# A nanobody against a Xanthomonadaceae STAS-like domain-containing protein

The starting design is a 121-residue nanobody that rests its CDR loops and part of its framework on a STAS-like domain-containing protein from Xanthomonadaceae.

Target sequence: MNDQVAEADMPREFVYSVAKSYTRFPGGRRRKHGEHSGEEFRESVVLPLLAQYDLITFDLTGSAGYSSGFLDEAFGELGSILGFKEARRRIKIVADDDPDAVETAWQRIRDAASEKRGH

Starting nanobody: QVQLQESGGGLVQAGGSLRLSCAASRSIFGNFVMNWYRQPPGMQRELVATILTIGHTIYADSVKGRFTISRDRARNTVYLQMNSLKPEDTGVYYCNAVLVRARSIRGDTYWGQGTQVTVSS

Structure prediction before any mutation:
């Protein structure tokens, strides 16, 4: 049995377009309430990409819009998982056509990272 | 524990096609992101294609439009269809599985042994 296959370096930056690669029509907060939920996006896209890349830019441009529930579940939970400093280091969020979504996402991350927030 | 076994590599002329297979020892459809990597001669291993748990695909720019990753639930197998092959595509191709966790960015990673692809000019 081989000791191990050489592990690929984790170089890298990657830009993920939600509209092009996931959906133009993001849903609500949880899987049980519909397709393309924030929960689905976090578990199936965000966390896997963070396991493979040093920095991920999530480009929110071009979708029909994002509910606060979607943003909270997709990104806000990273605050509790990583803490604010690590989240800031590991992701960027851009939305040329929806800067309020970017602000909301970061506010949710900040709130979840608060030591008093609890889960 | 997941064991991965690649097959389908070989020698092919530039412009030709190959189809790689990666058989998994257990189901990979629930919680695994599946990847193909390649290691060109004398170079570092690089990511080529990804299929997410929800079936969405991602490709390196160098192979976009030429390569297609897919999977077959019944056979518990991931494929890489490689068309319009170039000498630059020569290398050892590795199947890779990453276990997705609900509250962690640490995913357990599993690798196959690799299959050689050689594209002659």
């Amino acid at each position: 049995m081989n000791d191990q296959v050489a592990e690929a370096d984790m170089p890298r930056e990657f830009v993920y377009s939600v509209a092009k690669s996931y959906t133009r029509f993001p849903g609500g907060r949880r899987r049980k309430h519909g397709e393309h939920s924030g929960e689905e996006f976090r578990e199936s896209v965000v966390l896997p990409l963070l396991a493979q890349y040093d920095l991920i830019t999530f480009d929110l441009t071009g979708s029909a819009g994002y509910s606060s529930g979607f943003l909270d579940e997709a990104f806000g939970e990273l605050g509790s998982i990583l803490g604010f400093k690590e989240a800031r280091r590991r992701i960027k969020i851009v939305a040329d056509d929806d800067p309020d979504a970017v602000e909301t996402a970061w506010q949710r991350i900040r709130d979840a990272a608060s030591e008093k927030r609890g889960h | 524990q997941v064991q991965l076994q690649e097959s389908g590599g070989g020698l092919v002329q530039a412009g030709g096609s190959l189809r790689l297979s990666c058989a998994a020892s257990r189901s990979i459809f629930g919680n695994f992101v599946m990847n193909w990597y390649r290691q060109p001669p004398g170079m570092q291993r690089e990511l080529v294609a990804t299929i997410l748990t929800i079936g969405h695909t991602i490709y390196a720019d160098s192979v976009k439009g030429r390569f297609t990753i897919s999977r077959d639930r019944a056979r518990n197998t991931v494929y890489l269809q490689m068309n319009s092959l170039k000498p630059e595509d020569t290398g050892v191709y590795y199947c890779n599985a990453v276990l997705v966790r609900a509250r962690s960015i640490r995913g357990d990673t599993y690798w196959g042994q690799g299959t050689q692809v050689t594209v002659s000019s």

Numbering is sequential along each chain, not by an antibody scheme. Binder Val33 and Val100 lie against Pro48 in a target helix, and binder Asn35 hydrogen-bonds to Gln52 of that helix. In CDR2, Ile54 meets target Tyr22 and Ser44, His56 meets target Ser21 and Tyr22, and Ile58 covers target Phe14.

In CDR3, Arg103 forms a salt bridge with target Glu77 and a hydrogen bond to Ser80, while Ile105 nestles against target Leu50 and Leu82. The framework reaches target Ala8, Asp9 and Tyr53.

All structures and changes in binding described here are predictions, not measurements.

## Step 1: V33H

Predicted binding for the V33H variant is about level with the starting design, which stays the running best. Histidine takes over valine's CDR1 contact with target Pro48, although binder Val100 loses its own contact there. The larger ring seems to fit without adding anything.

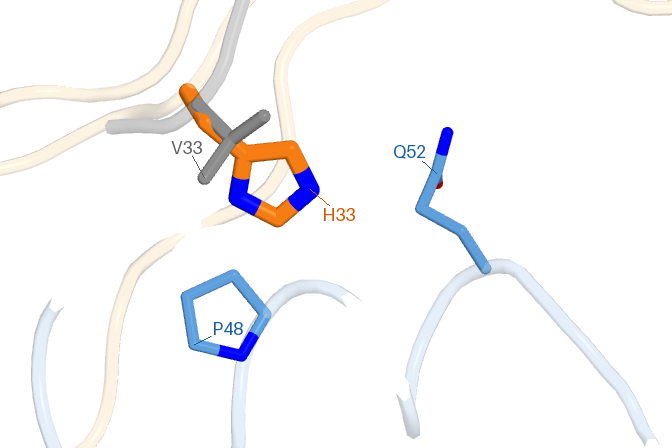
V33H beside target Pro48 and Gln52, with the old side chain gray, the new one orange and target residues blue. In every panel, a dashed line is a polar contact in that particular model; the text goes by what most predictions agree on, which may be fewer bonds.

## Step 2: T50N

With T50N, the modelled interaction is severely undermined. Thr50 in CDR2 only grazes target Gln52, and the asparagine cannot be placed reliably, so the contacts do not explain a loss this large.

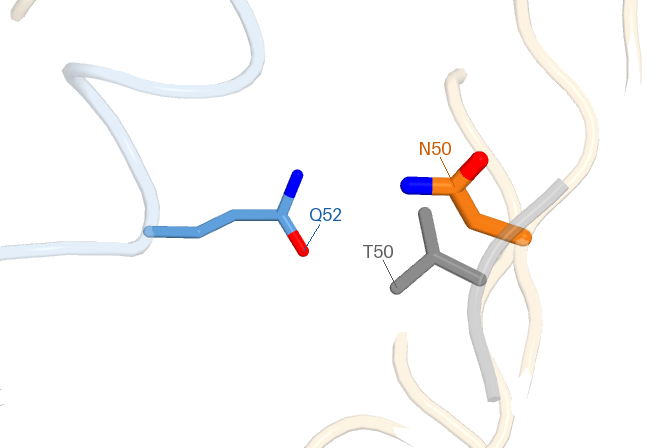
T50N and target Gln52.

## Step 3: N96F

N96F is expected to make the nanobody a weaker binder than the running best. Asn96, at the base of CDR3, has no lasting contact with the target. Phenylalanine reaches target Gln52, and binder Val98 now leans on it too. Despite the added contact, a bulky ring may be a poor neighbour for this polar residue.

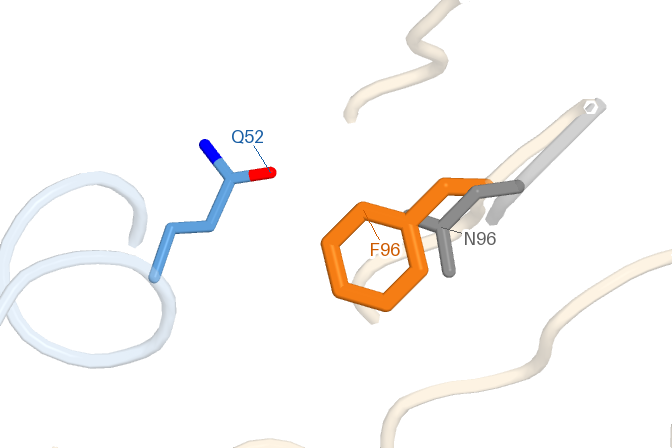
N96F with target Gln52.

## Step 4: G107W

For G107W, the computed result is near parity with the running best. Gly107 in CDR3 hardly meets target Ala51, whereas tryptophan covers both it and Leu50, and binder Ala102 reaches target Glu43. However, binder Ile105 comes off target Leu50, so the gains may simply offset that loss.

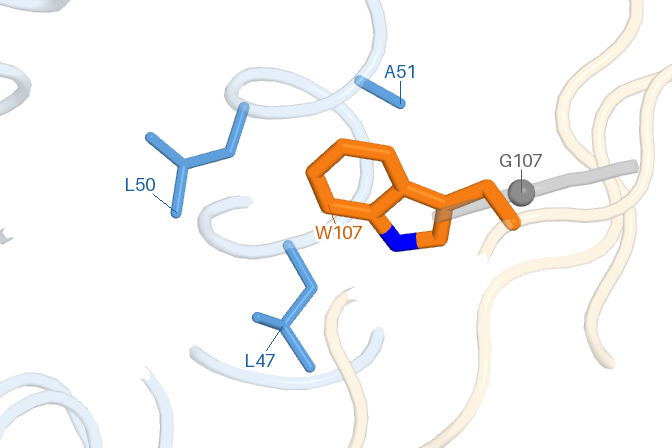
G107W near target Leu47, Leu50 and Ala51.

## Step 5: V100Y

The V100Y swap undermines the predicted interaction. Val100 in CDR3 sits against target Pro48, while tyrosine has no well-defined placement. The ring may be too large for this spot, though no contacts confirm that.

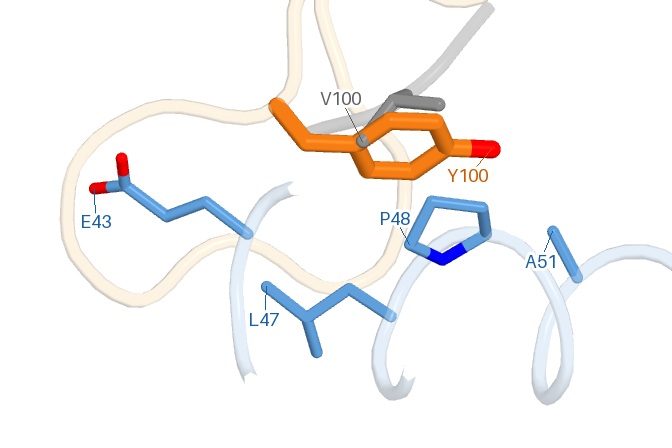
V100Y with target Glu43, Leu47, Pro48 and Ala51.

## Step 6: R103Y

R103Y is predicted to leave the binder about as potent as the running best. Arginine's salt bridge to target Glu77 and hydrogen bond to Ser80 disappear. Tyrosine instead hydrogen-bonds to target Arg42 and lies against Arg42, Glu77 and His119, which plausibly compensates.

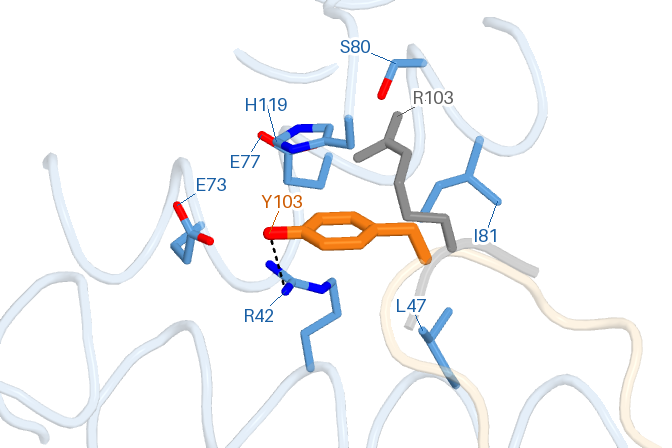
R103Y among target residues including Arg42, Glu77, Ser80 and His119.

## Step 7: S104M

Modelled binding of the S104M variant roughly matches the running best. Ser104 in CDR3 brushes target Leu47 and Ile81, and methionine finds no steady partner. Binder Ile54 also loses touch with target Tyr22, at no evident cost. No swap has been kept so far.

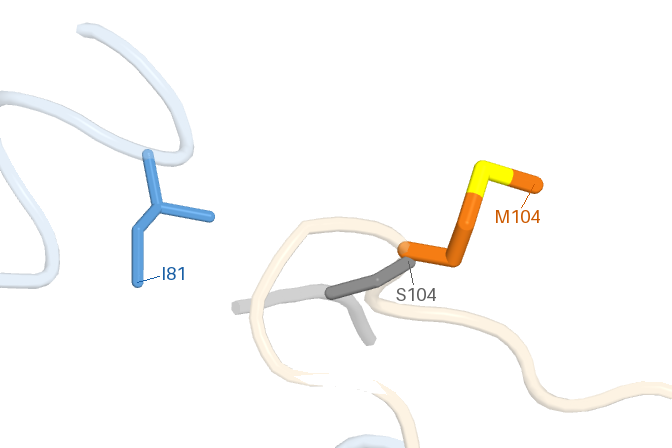
S104M and target Ile81.

## Step 8: T53P

Due to T53P, the predicted interaction is reinforced, and this variant becomes the running best. Thr53 in CDR2 only skims target Ser44. Proline settles against target Pro48, and neighbouring binder Leu52 gains contact with target Leu49. The rigid, nonpolar ring may hold the loop in a shape that suits this hydrophobic stretch of helix.

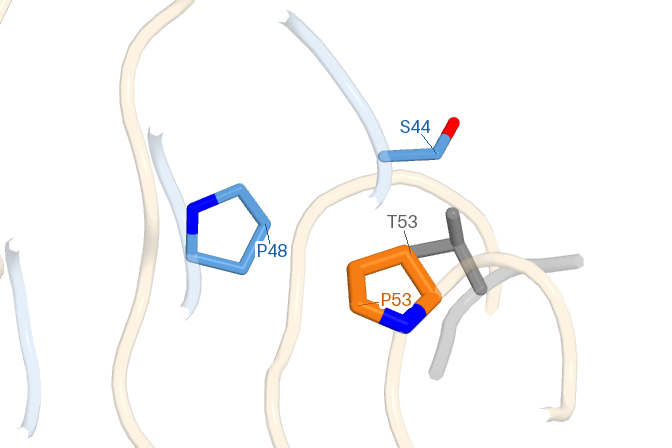
T53P beside target Ser44 and Pro48.

## Step 9: R103I

R103I is expected to render the binder less potent than the running best, which now carries Pro53. Although close to the like charge of target Arg42, arginine pairs with target Glu77, hydrogen-bonds to Ser80 and lies along Ile81. Isoleucine scarcely reaches Ile81, and binder Ile105 loses target Leu50. Since tyrosine is tolerated, the position seems to need length and a polar tip more than charge itself.

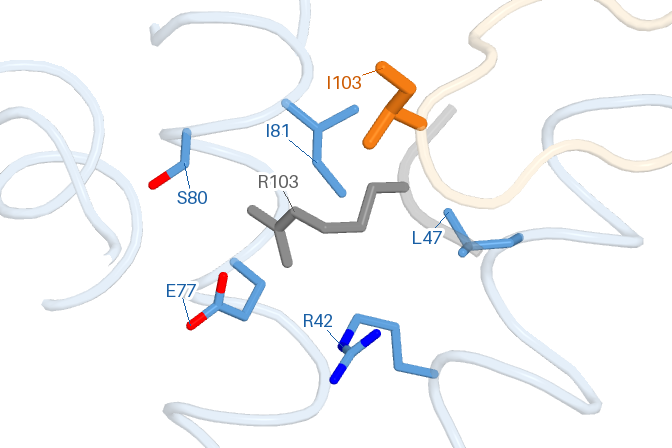
R103I with target Arg42, Leu47, Glu77, Ser80 and Ile81.

## Step 10: V33A

For V33A, computed binding shows a loss relative to the running best. Valine rests on target Pro48, but alanine only grazes Pro48 and Gln52. The hydrogen bond that binder Thr50 makes to target Gln52 in the running best also goes. With histidine tolerated earlier, alanine is probably too small.

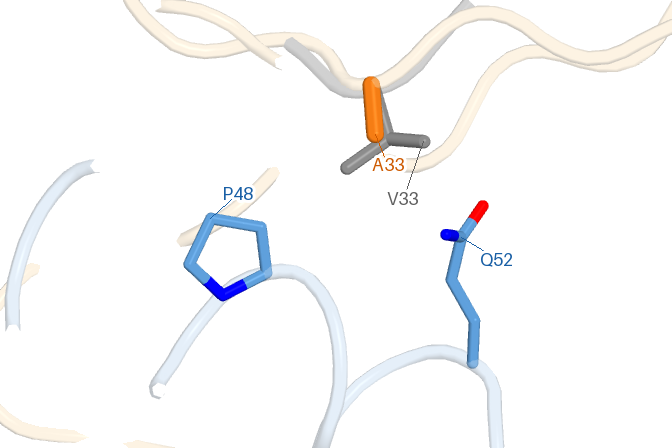
V33A near target Pro48 and Gln52.

## Step 11: I105L

With I105L, the modelled interaction is weakened. Isoleucine spans target Leu50 and Leu82; leucine keeps Leu82 and adds a backbone hydrogen bond to target Arg90, and the nanobody shifts.

Binder Leu52 moves from target Leu49 to Val45, while binder Ile58 and Val98 gain target Tyr16 and Ala51, respectively. Binder Thr50 loses its bond to target Gln52, and binder Ile54 leaves target Tyr22. The new arrangement appears to be a poor trade.

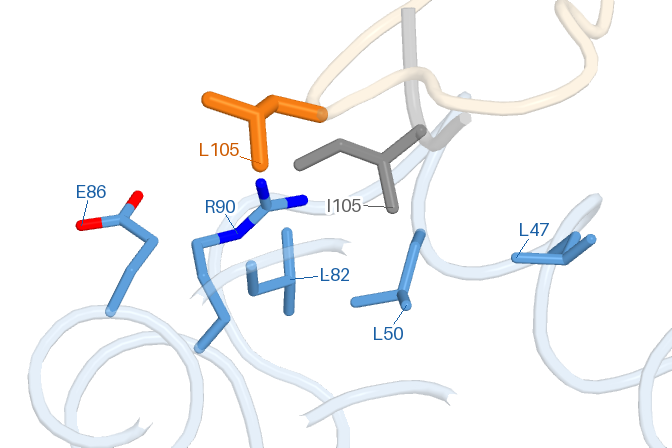
I105L among target Leu47, Leu50, Leu82, Glu86 and Arg90.

## Step 12: I105V

I105V is predicted to leave potency about equal to the running best, so isoleucine stays. Valine holds the same contacts with target Leu50 and Leu82. Like isoleucine, and unlike leucine, it branches at the beta carbon, which suggests that shape matters more than size here.

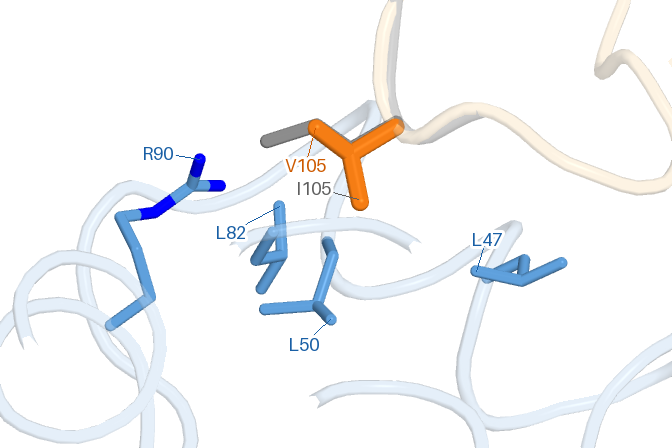
I105V with target Leu47, Leu50, Leu82 and Arg90.

## Step 13: P53L

Predicted binding for P53L falls below the running best. Leucine still touches target Pro48, but over in CDR3, Arg103 loses its hydrogen bond to target Ser80 and its contact with Ile81. Proline may therefore offer a compact shape or backbone restraint that a larger hydrophobic residue cannot.

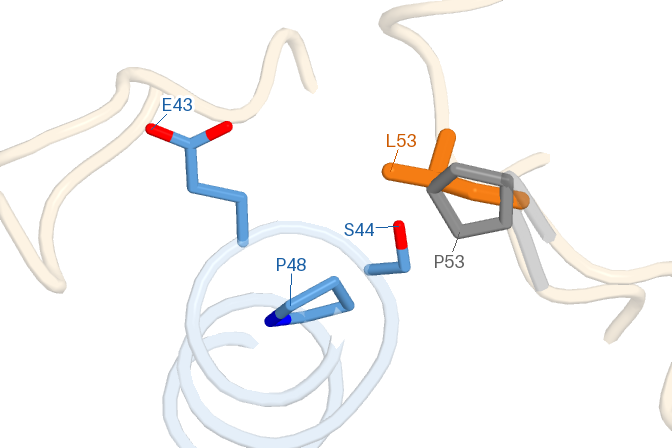
P53L beside target Glu43, Ser44 and Pro48.

## Step 14: H56N

The H56N swap strengthens the computed interaction and joins T53P in the running best. By this stage, His56 in CDR2 makes only glancing contact with target Tyr16 and Ser21. Asparagine sits against Tyr16 and hydrogen-bonds to both it and the Ser21 backbone, while binder Ile54 gains target Val45. The smaller amide seems better placed to meet these polar groups.

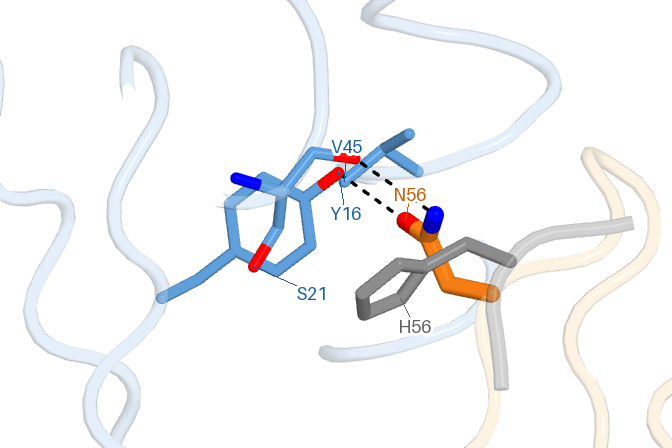
H56N with target Tyr16, Ser21 and Val45.

## Step 15: I105L

Made alongside Pro53 and Asn56, I105L is expected to leave the binder far less potent than the running best. This time leucine keeps both target Leu50 and Leu82, and framework Arg45 and Leu47 gain target Ala8 and Pro11, respectively. However, binder Arg103 loses its bond to target Ser80 and approaches the positive charge of target Lys116. That disturbance may contribute, but the contacts do not fully explain so large a drop.

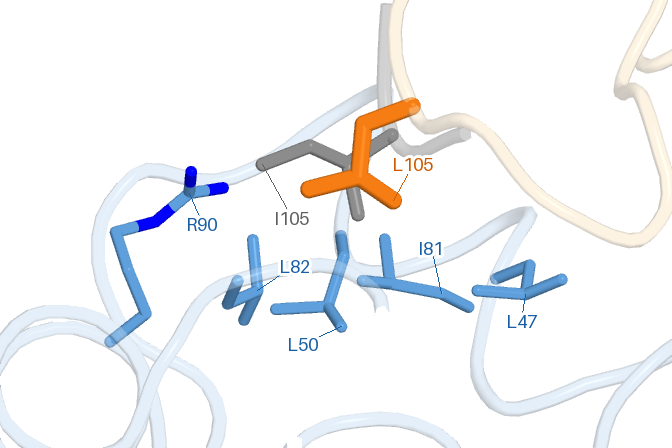
I105L near target Leu47, Leu50, Ile81, Leu82 and Arg90.

## Step 16: V98L

For V98L, the predicted result is a gain over the running best, and the swap is kept. Val98 in CDR3 just brushes target Ala51 and Gln52, whereas leucine fits against both. Its extra reach probably closes a gap beside the helix.

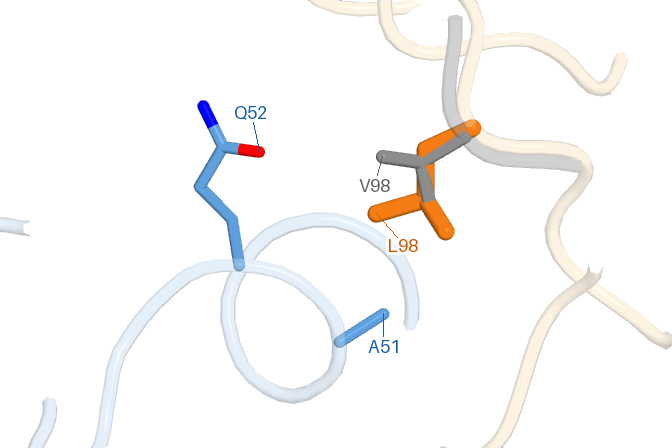
V98L beside target Ala51 and Gln52.

## The resulting design

The best design carries T53P, H56N and V98L. It is predicted to bind far better than the start, and its interface is modelled with confidence.

Final nanobody: QVQLQESGGGLVQAGGSLRLSCAASRSIFGNFVMNWYRQPPGMQRELVATILPIGNTIYADSVKGRFTISRDRARNTVYLQMNSLKPEDTGVYYCNALLVRARSIRGDTYWGQGTQVTVSS

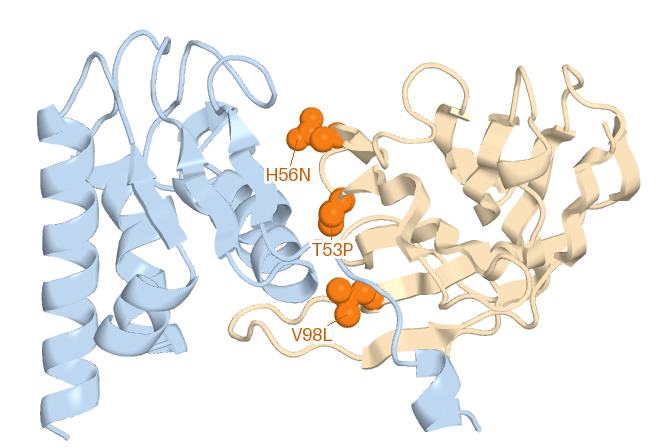
The whole final complex, with the target pale blue, the binder pale orange and the side chains changed by T53P, H56N and V98L as orange spheres.

## What this target wants from a binder

The predictions favor modestly sized nonpolar side chains along the target helix from Ser44 to Gln52. Binder Val33, Pro53 and Val100 surround target Pro48, with binder Leu52, Ile54 and Leu98 extending the cover. Against target Leu50 and Leu82, binder position 105 does best with beta-branched isoleucine or valine.

Around that core, they favor well-placed polar groups: binder Asn35 and Thr50 for target Gln52, and binder Asn56 for target Tyr16 and the Ser21 backbone. Near target Glu77, binder position 103 suits a long side chain that can hydrogen-bond, such as arginine or tyrosine.

In the binder, the predictions argue most strongly against asparagine at 50 and leucine at 105. They also disfavor alanine at 33, leucine in place of Pro53, phenylalanine at 96, tyrosine at 100 and isoleucine at 103. The extra bulk tried at 104 and 107 brings no predicted benefit.